# Antibody mutations against a DUF6968 family protein

The target is a DUF6968 family protein from Pseudomonadota.

Target sequence: MPSQIFAAERIWFAVAPDGTEHEVVVAIGPPTKAERGEWRSVASVGCLETATHSIAGIDSWQAIELAMRFSARRIGHFAEIGWRFYWERGGELATAQDLACVS

Starting antibody Fv, numbered sequentially along each chain: VH: EVQLVESGGGLVQPGGSLRLSCAASGFTLSIFVMHWVRQAPGKGLEWVGWIIAFIGSTDYADSVKGRFTISADTSKNTAYLQMNSLRAEDTAVYYCARDDPPSQYWGQGTLVTVSS VL: DIQMTQSPSSLSASVGDRVTITCRASQDVRNYLAWYQQKPGKAPKLLIYSASSLASGVPSRFSGSGSGTDFTLTISSLQPEDFATYYCQQTYSTPLTFGQGTKVEIK

Predicted structure:
Amino acid sequence: MPSQIFAAERIWFAVAPDGTEHEVVVAIGPPTKAERGEWRSVASVGCLETATHSIAGIDSWQAIELAMRFSARRIGHFAEIGWRFYWERGGELATAQDLACVS
Amino acid sequence: EVQLVESGGGLVQPGGSLRLSCAASGFTLSIFVMHWVRQAPGKGLEWVGWIIAFIGSTDYADSVKGRFTISADTSKNTAYLQMNSLRAEDTAVYYCARDDPPSQYWGQGTLVTVSS
Amino acid sequence: DIQMTQSPSSLSASVGDRVTITCRASQDVRNYLAWYQQKPGKAPKLLIYSASSLASGVPSRFSGSGSGTDFTLTISSLQPEDFATYYCQQTYSTPLTFGQGTKVEIK
Repeated sequence: MPSQIFAAERIWFAVAPDGTEHEVVVAIGPPTKAERGEWRSVASVGCLETATHSIAGIDSWQAIELAMRFSARRIGHFAEIGWRFYWERGGELATAQDLACVS
Repeated sequence: EVQLVESGGGLVQPGGSLRLSCAASGFTLSIFVMHWVRQAPGKGLEWVGWIIAFIGSTDYADSVKGRFTISADTSKNTAYLQMNSLRAEDTAVYYCARDDPPSQYWGQGTLVTVSS
Repeated sequence: DIQMTQSPSSLSASVGDRVTITCRASQDVRNYLAWYQQKPGKAPKLLIYSASSLASGVPSRFSGSGSGTDFTLTISSLQPEDFATYYCQQTYSTPLTFGQGTKVEIK
């Protein structure tokens, strides 16, 4: 079996604070029911993270929702420290709000 | 600056309970993944678990699942590790850490000794 | 769980030597691999994240390479302050398991 399958993704062009260019894949895994009964969805922020994160929710809906909110918060943090995200090279700016509403 | 200070370690008997604290300063704890990592005397590192307080999500190593609970009080900017049903093999220095590449911040650790 | 196997378990080397430590994952962890340095009585220090990215403040003599299941930490010219134990950690999926460590002793 593949070790990880993603249910949704966004592929962005990113520019680091030092001007280097990156492809960033923000991905959400399909929700699965864990042994203790909670649902989990994997959040991945591509090359901008040290780890993937298995996000727990009370059901499959919440697991996905919380994984998206976590990913948006992470993108927001990178934007605050100087990263810029674009839908494509030379294109529109992409932001945390394009992933989920964060508050 | 960013600081993490663990506290609450000590001597406890098998079957007992202990609560560790990880007080954070210089940043808002709730938006980061906060980890607990332990190291038995003379042994290697073992990941214990993590919390993302913003969304209330946790995960645990199998060795502690069901006995340990990680929580946070965002108003106090503090994460907690509640350890129940302690065993001799839980004896270790316990560290909390904030992962934020390209940086990572660790506390200096707090010793938990589980002995009769 | 993903097991991480480091080799060697210990080594002795002279100042100026090139030192190589390897880490093998029991399954594909892509590039989700970190390296740590730990000195006695101190917290671990992140050296490398995402297999090859150097952490803030880490000297350039440290480098990481590899992907999938086989990873390498290289110290290009060993310094006296590099006497420590080194750990790899897979960060692909929980539990975020560490290797058993490699103790580097300076002759």

Every structure and binding outcome here is a computational prediction, and none comes from an assay.

## Trial 1: heavy-chain D99→L

Heavy-chain D99, in CDR-H3, hydrogen-bonds to target T50 and rests against it. What happens with nonpolar leucine there?

Result: Predicted binding is about the same, and the starting design remains the current lead. Leucine makes no lasting contact, and heavy-chain D100 loses target H77. These contacts seem dispensable here.

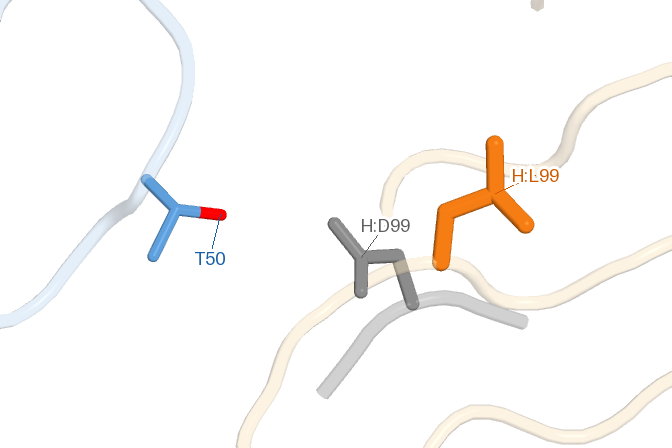
Heavy-chain D99→L near target T50, with the old side chain gray, the new one orange and target residues blue. Here and below, any dashes link polar atoms that lie close in one sampled model; the discussion ignores those that don't recur across predictions.

## Trial 2: heavy-chain D99→R, light-chain S50→R

Heavy-chain D99 bonds to target T50, and light-chain S50 to the backbone of target E49. How do arginines fare beside this loop?

Result: The variant is predicted to bind much more weakly and is dropped. No reliable pose emerges, so crowding by either long side chain is only a guess.

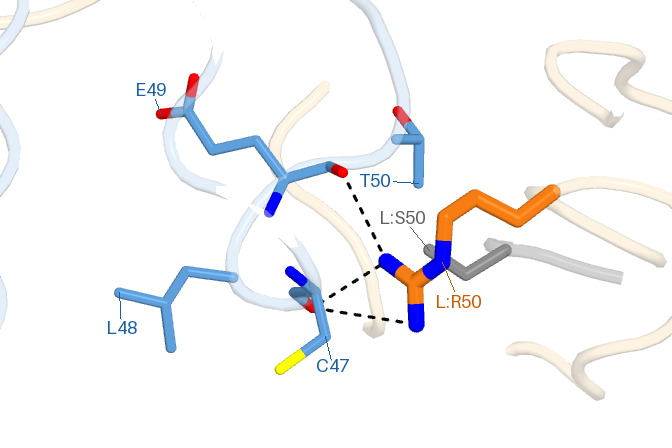
Light-chain S50→R beside target C47, L48, E49 and T50.

## Trial 3: heavy-chain I31→L and F54→Y

Heavy-chain I31 lies against target R73, and heavy-chain F54 against target R69 and R73, on a helix. What do these conservative mutations do?

Result: The pair is predicted to bind more weakly and is set aside. Leucine keeps R73, while tyrosine touches R73 and F70 and hydrogen-bonds to the F70 backbone. Heavy-chain K65 loses target R36. The contacts do not clearly explain the decline.

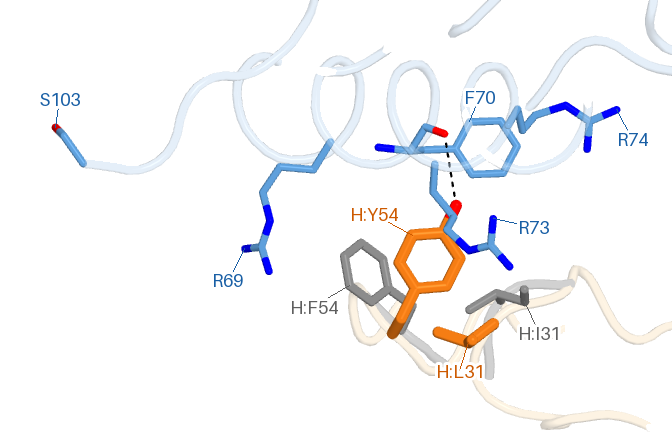
Heavy-chain F54→Y and I31→L with target R69, F70, R73 and R74.

## Trial 4: heavy-chain I52→L

Heavy-chain I52, in CDR-H2, sits against target F70. Does it matter where its side chain branches?

Result: With leucine, the antibody is predicted to bind much more weakly, so isoleucine stays. Leucine touches target H53 and F70, but the pose moves, separating heavy-chain I31, F32 and V33 from target R73, H77 and H53, respectively. Shape probably matters here as well as hydrophobicity.

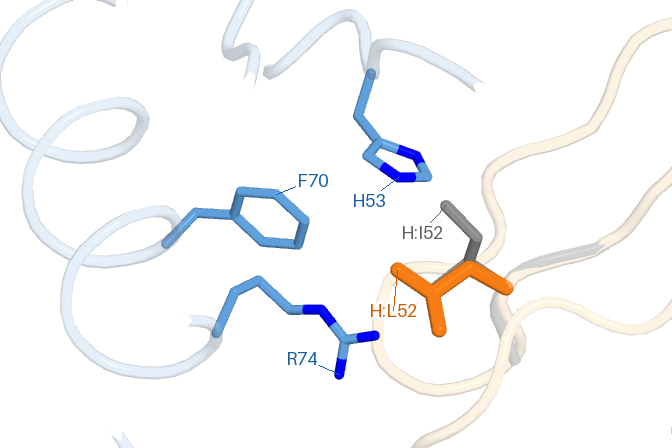
Heavy-chain I52→L near target H53, F70 and R74, with the old binder overlaid on the new pose.

## Trial 5: heavy-chain F54→D, light-chain R30→Q and T91→I

Heavy-chain F54 contacts target R69 and R73, and light-chain R30 grazes target Q4. Light-chain T91 touches target A51 and hydrogen-bonds to the backbone of target T50 and T52. What follows from replacing all three?

Result: This combination is predicted to bind much more weakly and is discarded. Its pose is uncertain. Losing the aromatic ring or the threonine hydroxyl could contribute, but the effects cannot be separated.

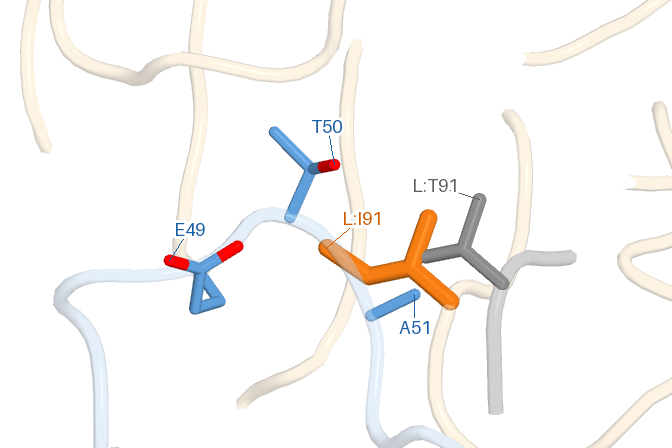
Light-chain T91→I beside target E49, T50 and A51.

## Trial 6: heavy-chain D100→E

Heavy-chain D100 touches and hydrogen-bonds to target H77. What does lengthening this acid do?

Result: The variant is predicted to bind more tightly and becomes the current lead. Glutamate keeps H77, forms a salt bridge with target R74 and meets target F78. Heavy-chain I31 also gains contacts with R74 and H77. The extra methylene probably brings the carboxylate within reach of the arginine.

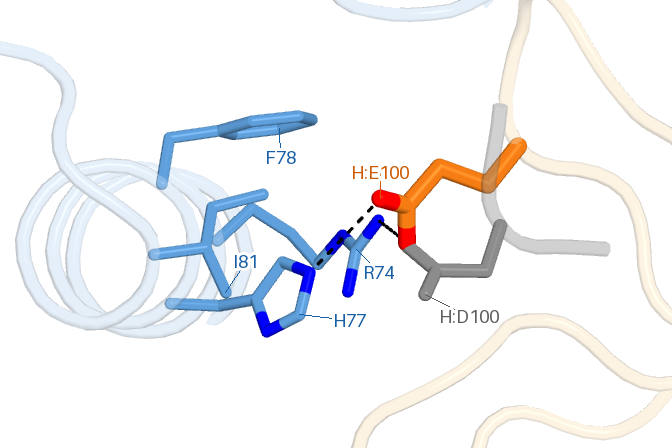
Heavy-chain D100→E with target R74, H77, F78 and I81.

## Trial 7: heavy-chain S57→D and D59→N

Heavy-chain S57 hydrogen-bonds to the backbone of target A56, and heavy-chain D59 forms a salt bridge with target R40. What if the negative charge moves from 59 to 57?

Result: The pair is predicted to bind much more weakly, leaving the current lead unchanged. Aspartate only brushes target H53, asparagine finds no stable partner, and the antibody repositions. The lost bonds to the target's strands probably helped anchor it.

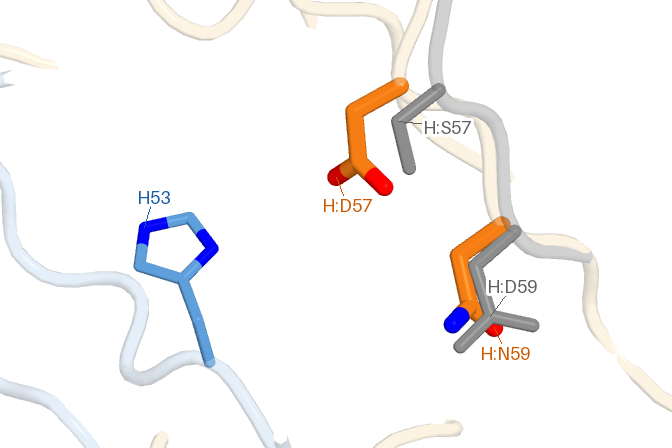
Heavy-chain S57→D and D59→N near target H53, with the old binder overlaid on the new pose.

## Trial 8: heavy-chain T58→E, light-chain Y32→G

Heavy-chain T58 bonds through its backbone to target R40. Light-chain Y32 hydrogen-bonds to target S44 and covers target A51 and T52. How do an added acid and a removed ring affect binding?

Result: The design is predicted to bind much more weakly and is dropped. Glutamate preserves the backbone bond, but glycine holds no contact, and heavy-chain E100 loses its salt bridge to target R74. The missing tyrosine is a plausible cause, though it is not tested alone.

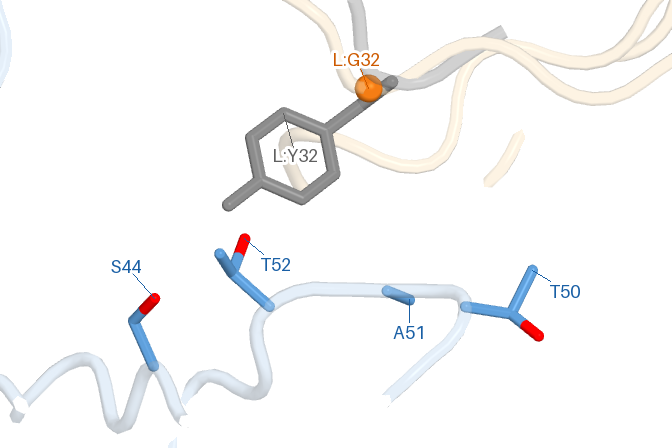
Light-chain Y32→G with target S44, T50, A51 and T52.

## Trial 9: light-chain S53→N

Light-chain S53, in CDR-L2, has no consistent target contact. Does a larger polar residue make a difference?

Result: Predicted binding is essentially unchanged, and the current lead stands. Asparagine also makes no lasting contact, probably because it lies too far away.

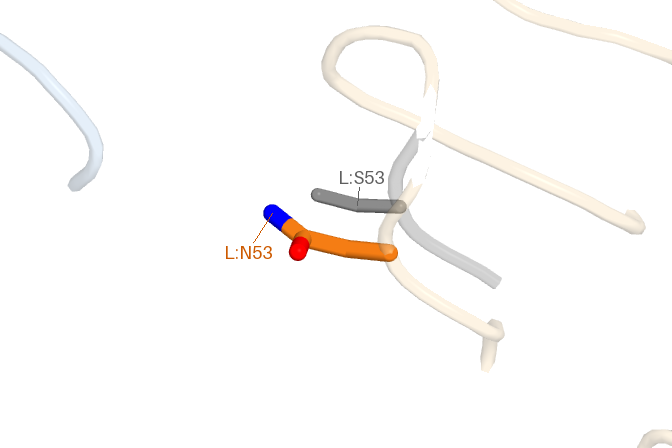
Light-chain S53→N, with no target residue close enough to draw.

## Trial 10: heavy-chain F54→Q, light-chain Y32→N and T94→I

Heavy-chain F54 now contacts target R69, F70 and R73. Light-chain Y32 meets target S44, A51 and T52, while light-chain T94 has no regular partner. What happens when both rings become amides and the threonine becomes isoleucine?

Result: The variant is predicted to bind much more weakly and is not kept. In an altered pose, glutamine meets target H77, asparagine skims target S44 and T52, and isoleucine stays unengaged. The amides probably cannot replace the rings' broad surfaces.

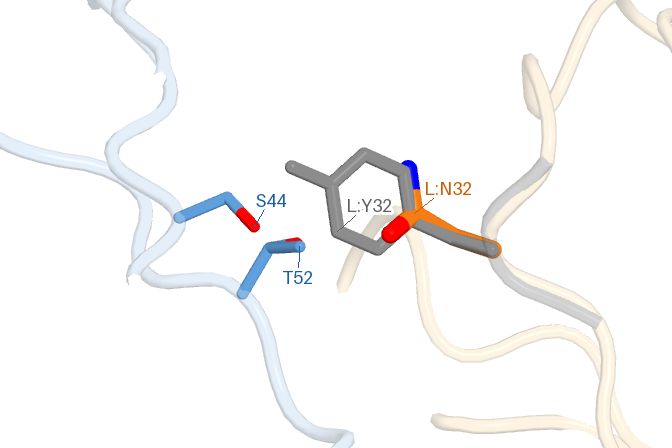
Light-chain Y32→N near target S44 and T52, with the old binder overlaid on the new pose.

## Trial 11: heavy-chain V33→P and S103→D, light-chain P95→A

Heavy-chain V33 nestles against target H53 and F70. Neither heavy-chain S103 nor light-chain P95 has a lasting target contact. How do these three loop mutations fare?

Result: Together they are predicted to bind more tightly, and all three enter the current lead. Proline keeps both contacts and adds target E49, while the other two positions remain unengaged. Heavy-chain H35 gains a hydrogen bond to target H53, which heavy-chain I52 now also touches. A better fit around H53 may explain the gain, but no single mutation can be credited.

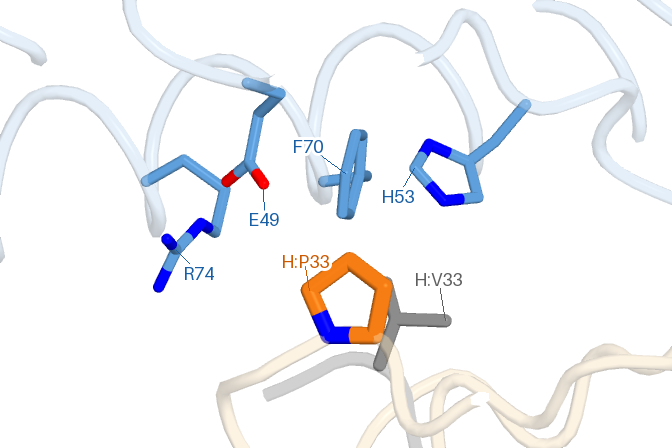
Heavy-chain V33→P with target E49, H53, F70 and R74.

## Trial 12: heavy-chain F54→S

Heavy-chain F54 rests on target F70 and R73. What does a small polar side chain do there?

Result: The serine variant is predicted to bind more weakly, so phenylalanine stays. Serine only grazes target H77, and heavy-chain P33 loses F70. Heavy-chain I55 picks up F70 and R73, apparently without making up for the ring's fit against the helix.

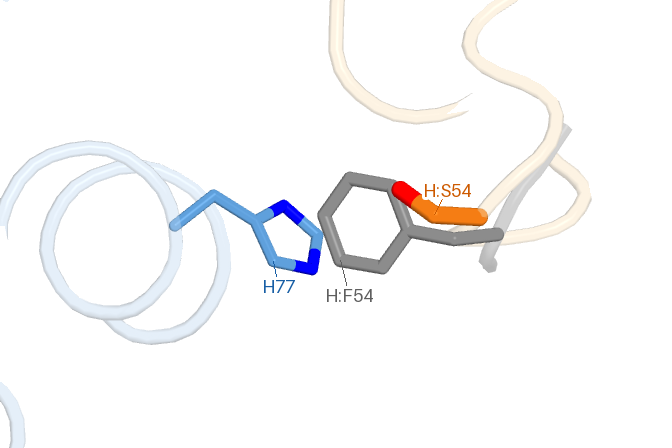
Heavy-chain F54→S near target H77, with the old binder overlaid on the new pose.

## Trial 13: heavy-chain D99→Q

Heavy-chain D99 now bonds to both the side chain and backbone of target T50, and lies near the like charge of target E49. What does a neutral amide change?

Result: This version is predicted to bind more weakly and is set aside. Glutamine scarcely reaches T50, and heavy-chain I31 and E100 lose their packing against target H77. Leucine gave up similar contacts without penalty in the starting design, so the cost may depend on the side chain or the surrounding mutations.

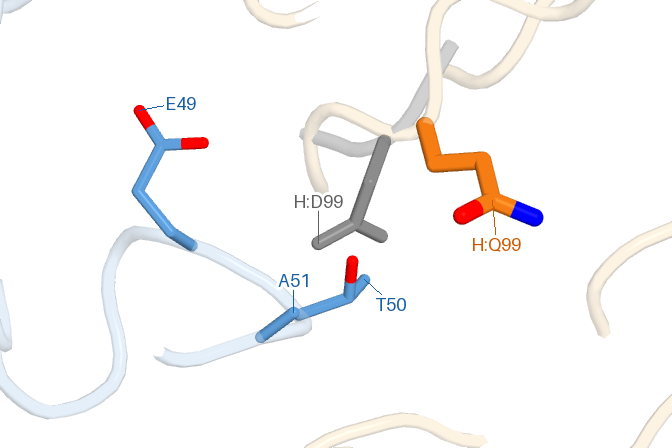
Heavy-chain D99→Q beside target E49, T50 and A51.

## Trial 14: heavy-chain I52→E and D99→K, light-chain S93→T

Heavy-chain I52 contacts target H53 and F70, and heavy-chain D99 bonds to target T50 near E49. Light-chain S93 brushes target Q4 and T52. How does this rearrangement of charges, with an added threonine, fare?

Result: The trio is predicted to bind more weakly, and the current lead holds. Glutamate forms a salt bridge with target R73 but loses H53, lysine still bonds to T50, and threonine changes little. Heavy-chain W50, F54 and I55 lose target S54, F70 and L66, respectively. Disturbed packing may outweigh the new salt bridge.

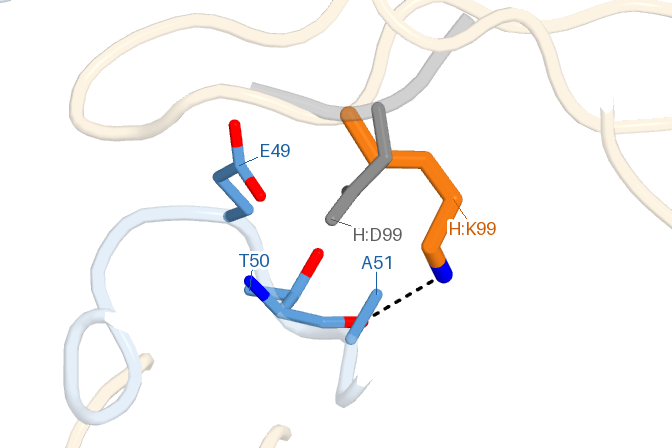
Heavy-chain D99→K beside target E49, T50 and A51.

## Trial 15: heavy-chain S30→D and P101→N

Heavy-chain S30 has no regular target partner, while heavy-chain P101 lies against target L48, E49 and T50. What do an acid and an amide bring?

Result: The design is predicted to bind much more tightly and becomes the current lead. Aspartate makes no lasting contact. Asparagine hydrogen-bonds to target T50 and the backbone of target C47 and E49, and its own backbone bonds to that of target L48. Unlike proline, it has hydrogen-bond donors for this loop, a likely explanation, although the mutations are not tested separately.

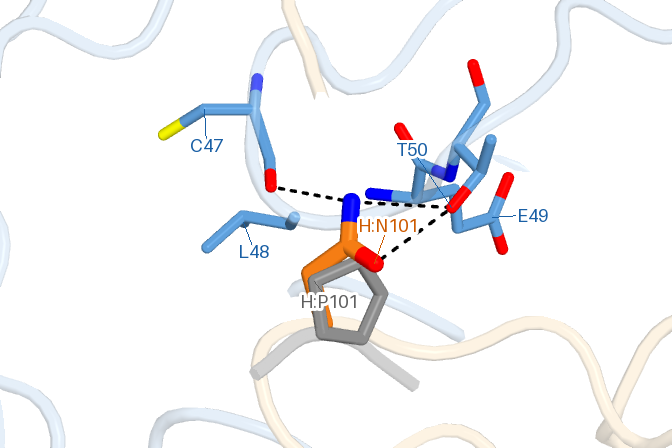
Heavy-chain P101→N with target C47, L48, E49 and T50.

## The final design

The best design comes from trial 15. It carries heavy-chain S30→D, V33→P, D100→E, P101→N and S103→D, plus light-chain P95→A. It is predicted to bind much more tightly than the starting antibody, with a confidently modelled interface.

Final sequences: VH: EVQLVESGGGLVQPGGSLRLSCAASGFTLDIFPMHWVRQAPGKGLEWVGWIIAFIGSTDYADSVKGRFTISADTSKNTAYLQMNSLRAEDTAVYYCARDENPDQYWGQGTLVTVSS VL: DIQMTQSPSSLSASVGDRVTITCRASQDVRNYLAWYQQKPGKAPKLLIYSASSLASGVPSRFSGSGSGTDFTLTISSLQPEDFATYYCQQTYSTALTFGQGTKVEIK

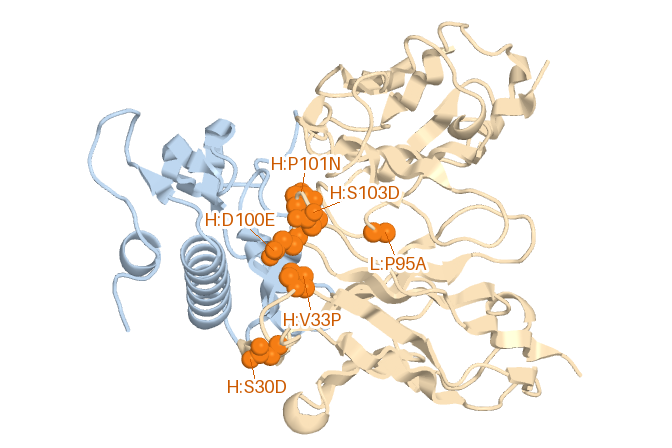
The final complex, with the target pale blue, the binder pale orange and side chains that differ from the start as orange spheres.

## What this target wants from a binder

Along the target's C47–T52 loop, the predictions favor hydrogen-bonding partners, especially for its backbone: heavy-chain N101 and D99, and light-chain T91. The ring of light-chain Y32 lies alongside, against target S44 and T52.

Around target H53, F70 and R73, they favor closely fitting nonpolar side chains: heavy-chain P33, I52 and F54. Acids suit target R74 and R40, reached by heavy-chain E100 and D59, while heavy-chain S57 offers a hydroxyl to the backbone of target A56.

The predictions discourage trading the contacting rings for small or polar residues, reshaping heavy-chain I52, moving the acid from heavy-chain 59 to 57, or placing paired arginines beside the target loop. Much of this evidence comes from combined mutations, and the clearest single-mutation lessons are heavy-chain I52, F54 and E100.